# Side-chain substitutions in a nanobody against TsaE

The target is TsaE, a bacterial protein involved in making the tRNA modification threonylcarbamoyladenosine, and the binder is a 112-residue nanobody. All structures and binding changes here are computed, not measured.

Target sequence: MSVITHTPEETEAFAAQAAKQLSPGDLIACRGGMGAGKTAFARGLAKGLGLKDRVSSPTFSLVHEYTQGPLPLYHFDMYRIDGFEELYSTGFFDYLEQDGVLLVEWSENIADALPENAIILEILSIDETTREIHLEGGPF

Starting nanobody: EVQLVESGGGLVQAGGSLRLSCVASGIDLVIRPMAWYRQPPGNERDWVATIGRKSERYADSVKGRFTVSRDNAKNTLYLQMNSLEPEDTATYYCWDIKERIWGQGTLVTVSS

Computed backbone of the complex, before any changes:
Amino acid sequence: MSVITHTPEETEAFAAQAAKQLSPGDLIACRGGMGAGKTAFARGLAKGLGLKDRVSSPTFSLVHEYTQGPLPLYHFDMYRIDGFEELYSTGFFDYLEQDGVLLVEWSENIADALPENAIILEILSIDETTREIHLEGGPF
Amino acid sequence: EVQLVESGGGLVQAGGSLRLSCVASGIDLVIRPMAWYRQPPGNERDWVATIGRKSERYADSVKGRFTVSRDNAKNTLYLQMNSLEPEDTATYYCWDIKERIWGQGTLVTVSS
């Protein structure tokens, strides 16, 4: 599916609705980074998953955890990942087993490790506040 | 038809303990992610605890006092509540994360 949003609030609302269709174990593979839409989309996902976390979790470098709700969100930035050893050291495979939702930026850097049922996300900047969001696979 | 029926609520003194039960029918709880919620009077439902395939997670407000567990033979989810405080007064619900189905709720009242 595809949508155009004109404000960060619209991006957040779209992500919150999308999150209501997600199940334990789902992984959202974002091509590249999410750019300026990153915070709004992640905040929307957390809200739609029923998470009441403050929008950060005390984790190092490559993962942010939102765990104060029924279905946790684990947000990875794979921009600097090169090879299996680095991926393994992030704990990625342990998070896959924890019945949460994973959101993975720069997912192409770990393409071989992605589950076959990964949901594909792209967020394209059209202008300062306008985004074109593509979401395909799973319930979409 | 999936049904969830909570029980075990009641009136309890502050500092006391209570164990809630949630009996499931129409689904098998063995490795199924399940949650407990509570709704304080006049407020929204708040997440309390989740039991997943490999782990249990708790809201910060109940961590160390509440324990979630399940009995596979009885297809029953439990919430053990210790060191109860008046702020724990609420209607408690079990929640099937996958099917997004609520039970009817059971009332817990904690008096000082």

Residues are numbered sequentially along each chain, not by an antibody scheme.

The starting design sits mainly on target loops. Its framework residues Tyr37 and Trp47 rest against target Pro70, while Pro33 in CDR1 and Ile97 in CDR3 meet target Pro24. In CDR2, Arg53 and Lys54 form salt bridges with target Asp99 and Glu97, respectively. Each round makes substitutions in the parent, the best binder so far.

1. The first round changes Gly52 to Ala, Arg57 to Leu, Tyr58 to Trp and Ile97 to Leu. Gly52 and Tyr58 graze target Asp99 and Gln68, Arg57 hydrogen-bonds to the backbone of target Thr67, Gly69 and Pro70, and Ile97 touches target Pro24 and Pro70. With these introduced, predicted affinity holds about steady, and the parent stays. Leu57 lies against target Thr67 and Pro72 without hydrogen bonds, Ala52 meets target Asp99, and Leu97 trades target Pro70 for Leu71. Gains and losses may cancel.

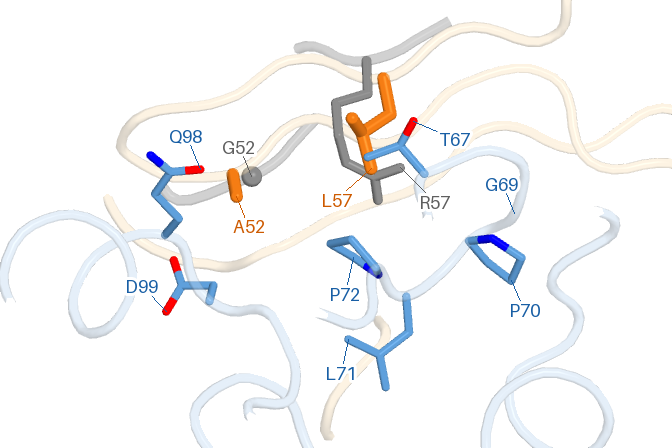
Arg57 to Leu and Gly52 to Ala are shown near target Thr67, Pro72 and Asp99, with old side chains gray, new ones orange and target residues blue. Each close-up shows one of several predicted models, with close polar atoms joined by dashes; the text follows the consensus of the predictions, so the two can differ.

2. Next come Pro33 to Leu, Met34 to Ile, Glu56 to Thr and Arg57 to Asn. Pro33 touches target Pro24 and Asp99, Arg57 bonds to the target backbone, and the other two make no lasting contact. Binding is expected to increase, and this variant becomes the parent. Leu33 additionally reaches target Leu71, Asn57 rests on target Thr67, and the Tyr58 backbone bonds to target Gln68. Fuller hydrophobic packing is a plausible reason, though no substitution is isolated.

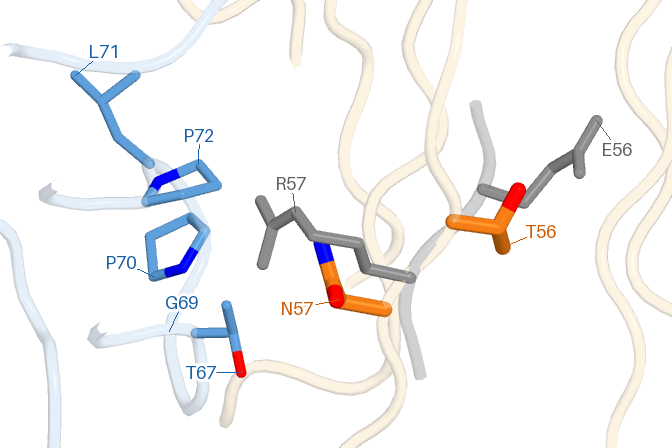
Arg57 to Asn and Glu56 to Thr appear beside target Thr67, Gly69 and Pro70.

3. This round combines Leu33 to Val, Thr50 to Ser, Gly52 to Asp and Arg53 to Leu. Thr50 in CDR2 bonds to the backbone of target Pro70, and the other three border target Asp99. The set leaves the modelled hold far looser, and the parent stays. No reliable pose emerges, but removing a positive charge and adding a negative one near target Asp99 could cause repulsion.

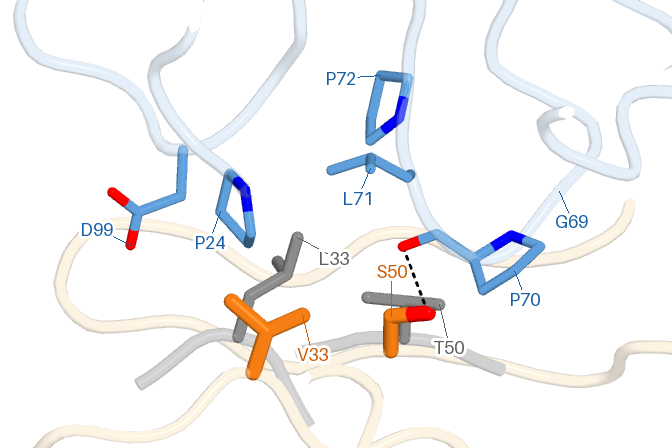
Leu33 to Val and Thr50 to Ser are drawn with target Pro24, Pro70 and Leu71.

4. The substitutions are Leu33 to Met, Gly52 to Arg, Lys54 to Tyr and Tyr58 to Thr, at positions facing target Leu71, Asp99, Glu97 and Gln68, respectively. Should the binder carry them, its affinity is predicted to fall, so they are dropped. Met33 keeps leucine's contacts and Arg52 bonds to target Tyr74, but both CDR2 salt bridges and the bond to target Gln68 disappear. Those losses probably outweigh the new bond.

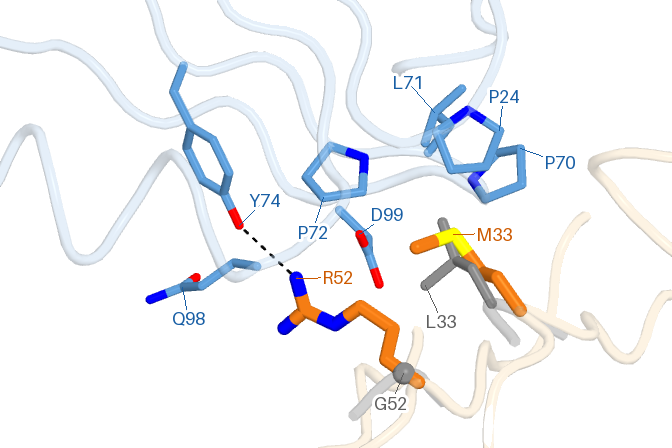
Leu33 to Met and Gly52 to Arg are shown with target Pro24, Tyr74 and Asp99.

5. Gly52 to Arg now comes alone, replacing a residue that only brushes target Asp99. With it introduced, computed affinity falls, and glycine stays. Arg52 contacts target Pro72 and Asp99 and bonds to the backbone of target Gln98, yet Leu33 loses target Leu71. The bulky side chain may make its contacts at its neighbours' expense.

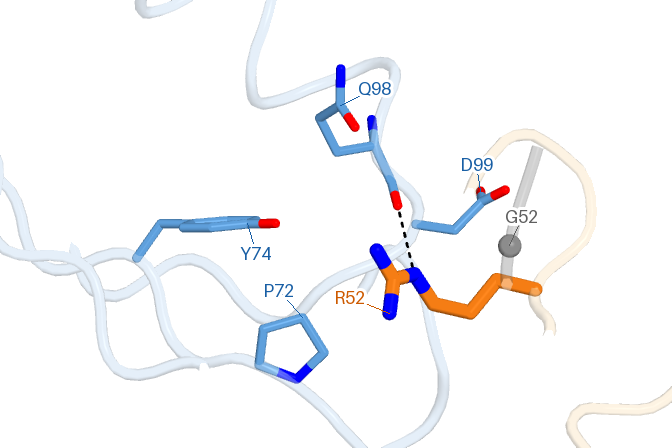
Gly52 to Arg appears among target Pro72, Gln98 and Asp99.

6. Arg100 to Gly alters a CDR3 residue that hydrogen-bonds to the backbone of target Lys20 and Leu22. Binding is expected to decrease relative to the parent, which is kept. Gly100 makes no stable contact, and Arg53 loses its salt bridge, although Ser55 gains bonds to target Asp99. A long, positive side chain may suit the backbone carbonyls at the end of this target helix.

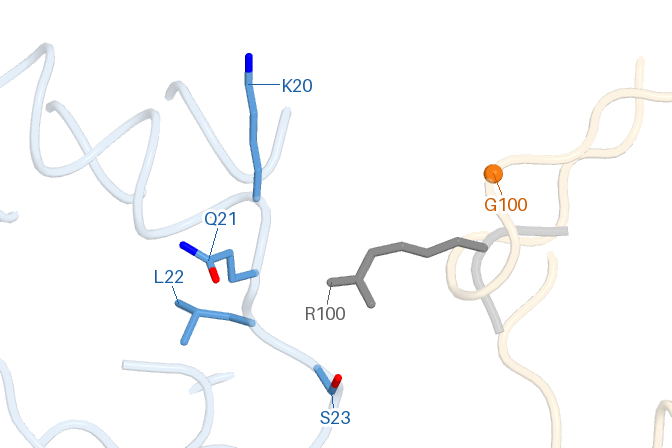
Arg100 to Gly is drawn beside target Lys20 and Leu22.

7. Leu33 to Val is paired with Asn57 to Met. Leu33 touches target Pro24, Leu71 and Asp99, and Asn57 touches target Thr67. The pair leaves the predicted grip much looser and is discarded. Met57 still meets target Thr67, but Val33 falls short of target Leu71 and Tyr58 loses its backbone bond. This undoes two gains of round 2, and either loss could contribute.

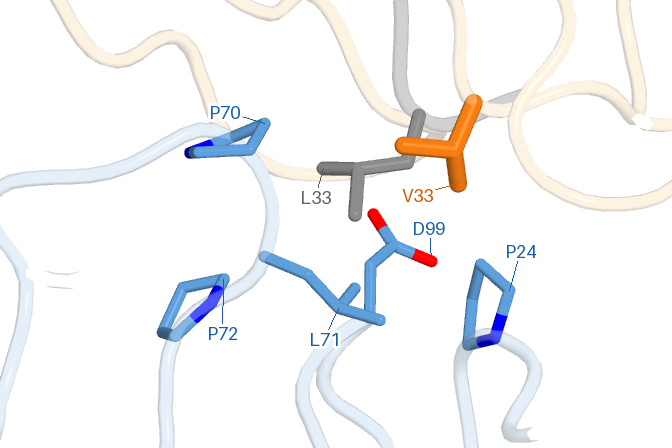
Leu33 to Val is shown with target Pro24, Leu71 and Asp99.

8. This round changes Arg53 to Asn, Lys54 to Arg, Tyr58 to Trp and Arg100 to Trp. The first two positions pair with target Asp99 and Glu97, Tyr58 bonds to target Gln68, and Arg100 to the helix end. Should the binder carry all four, its modelled affinity will fall sharply, so the parent stands. Arg54 and Trp58 preserve their predecessors' bonds, whereas Asn53 forms no salt bridge and Trp100 no steady contact. Losing these two positive charges is a likely cause.

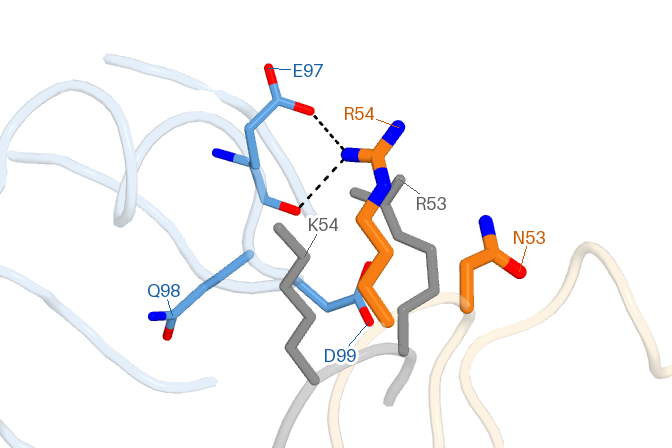
Lys54 to Arg and Arg53 to Asn appear with target Glu97, Gln98 and Asp99.

9. Next are Leu33 to Trp, Lys54 to Arg, Ile97 to Val and Arg100 to Lys. Leu33 and Ile97 share target Pro24, Lys54 pairs with target Glu97, and Arg100 bonds to the helix end. With these introduced, predicted affinity is about level, and the parent remains. Trp33 extends onto target Pro72 and Gly100, while Val97 touches only target Leu71, Arg54 lacks the salt bridge and Lys100 the hydrogen bonds. Broader packing may offset the polar losses.

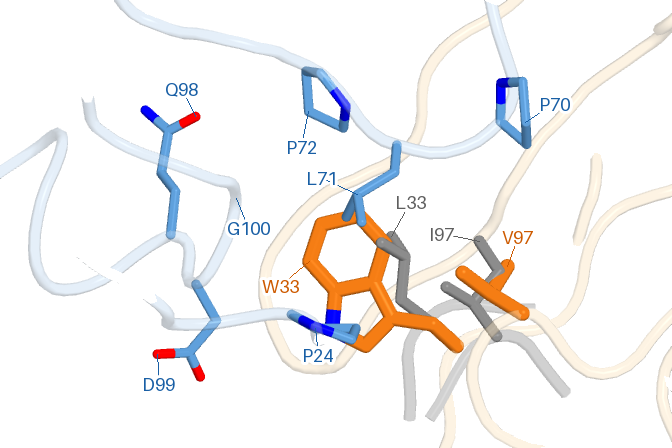
Leu33 to Trp and Ile97 to Val are drawn with target Pro24, Leu71 and Pro72.

10. Thr50 to Asn and Ser55 to Ile both lie in CDR2. Thr50 touches target Pro70 and bonds to its backbone, while Ser55 has no consistent partner. Binding is expected to increase, and both are carried forward. Asn50 bonds to the backbone of target Gly69 and Pro70, and Ile55 settles against target Pro72 and Gln98. The amide's extra bond, the new nonpolar contact or both may be responsible.

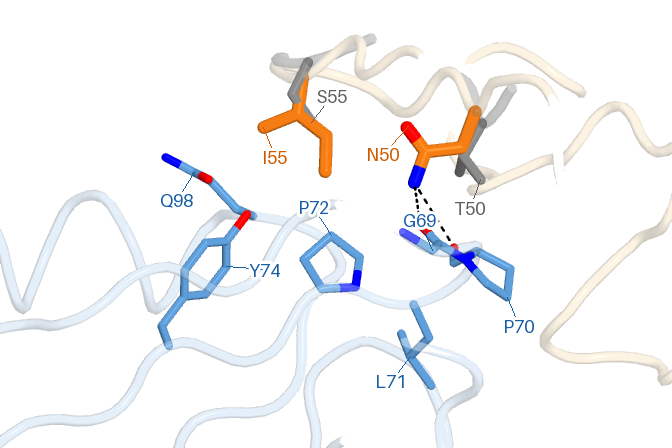
Thr50 to Asn and Ser55 to Ile are shown near target Gly69, Pro70, Pro72 and Gln98.

11. Ala35 to Glu accompanies Gly52 to Arg. Ala35 in CDR1 rests on target Pro70, and Gly52 skims target Asp99. Together they leave the computed hold far looser, and neither is kept. The pose is too uncertain to read, but burying a charge against proline may compound crowding at binder position 52.

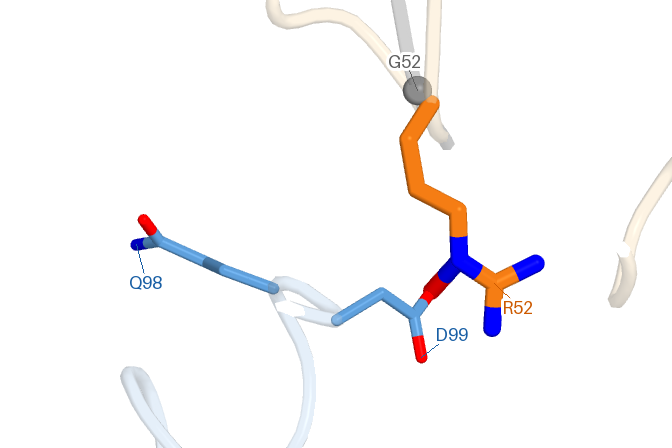
Gly52 to Arg appears beside target Gln98 and Asp99.

12. Ile97 to Val shortens a side chain that now touches target Pro24, Pro70 and Leu71. Should the binder carry it, affinity is predicted to rise, making this the new parent. Val97 touches the same residues, so the contacts do not explain the gain.

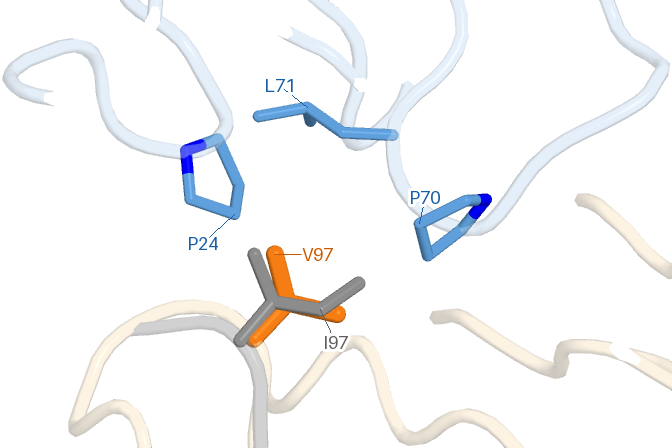
Ile97 to Val is drawn with target Pro24, Pro70 and Leu71.

13. Gly52 to Arg, beside target Asp99, is joined by Lys54 to Leu, at the salt bridge to target Glu97. With both introduced, predicted affinity falls steeply, and the parent stays. No dependable pose is available, but leucine cannot form a salt bridge, which may add to the cost of arginine's bulk.

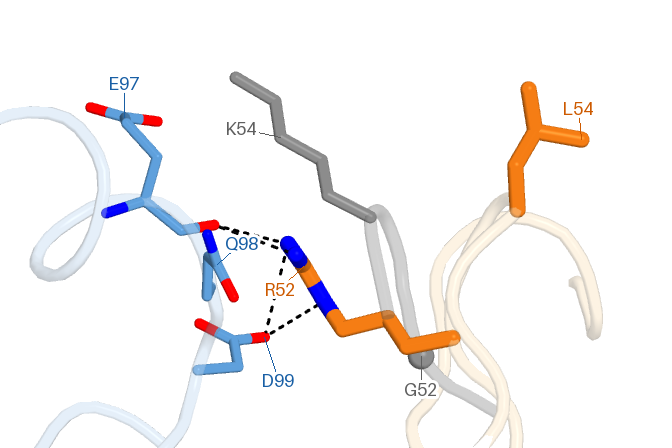
Gly52 to Arg and Lys54 to Leu are shown with target Glu97, Gln98 and Asp99.

14. Trp95 to Leu changes a CDR3 residue with no persistent target contact. Binding is expected to stay about level with the parent, which is retained. Leu95 also finds no partner, suggesting that this position adds little to the interface.

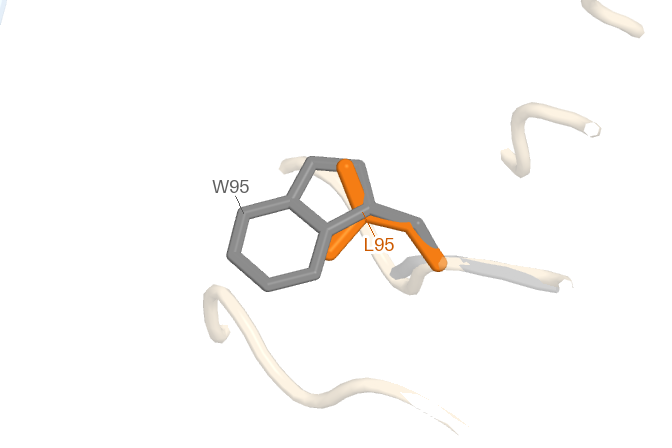
Trp95 to Leu appears with no target residue close enough to draw.

15. Arg100 to Lys replaces the residue bonded to the backbone of target Lys20 and Leu22. It leaves the modelled hold much as it was, and arginine stays. Lys100 only grazes those residues. Given the decline with glycine, charge or length may matter more than the hydrogen bonds themselves.

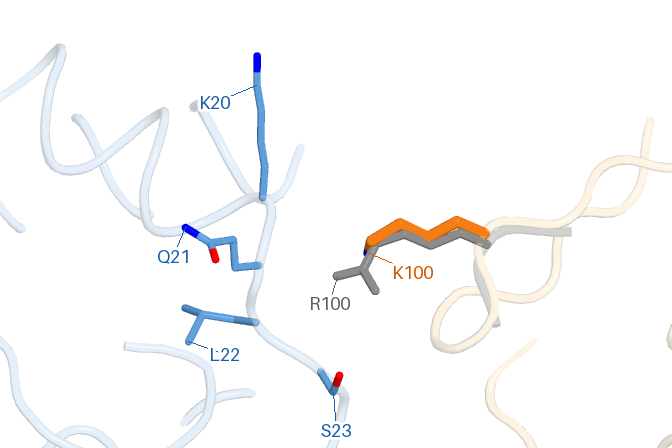
Arg100 to Lys is drawn beside target Lys20 and Leu22.

The best design comes from round 12 and is predicted to bind far more tightly than the start. It carries Pro33 to Leu, Met34 to Ile, Thr50 to Asn, Ser55 to Ile, Glu56 to Thr, Arg57 to Asn and Ile97 to Val.

Final nanobody: EVQLVESGGGLVQAGGSLRLSCVASGIDLVIRLIAWYRQPPGNERDWVANIGRKITNYADSVKGRFTVSRDNAKNTLYLQMNSLEPEDTATYYCWDVKERIWGQGTLVTVSS

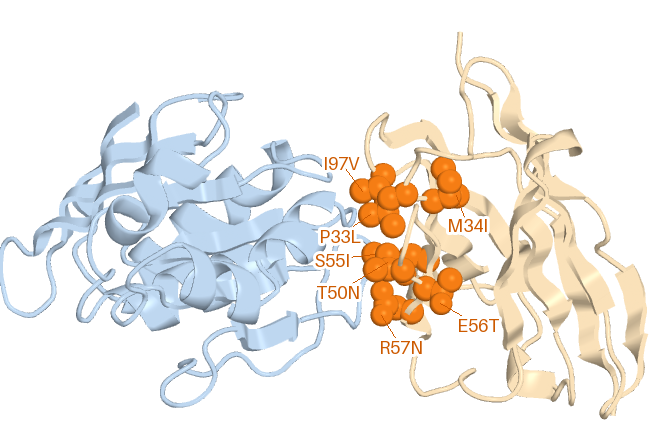
The final complex shows the target in pale blue, the binder in pale orange and the substituted side chains as orange spheres.

Against TsaE, the predictions favor nonpolar cover for target Pro24, Pro70 and Leu71, supplied by binder Leu33, Ala35, Tyr37, Trp47 and Val97. They favor an amide at binder position 50 for the target backbone, together with a hydrophobic residue at 55. Positive side chains are preferred at binder positions 53 and 54, facing target Asp99 and Glu97, and either arginine or lysine serves at 100. Arginine at binder position 52 and glycine at 100 are each disfavored alone. On the weaker evidence of combined substitutions, so are valine at 33, acidic residues at 35 or 52, and uncharged ones at 53 or 54.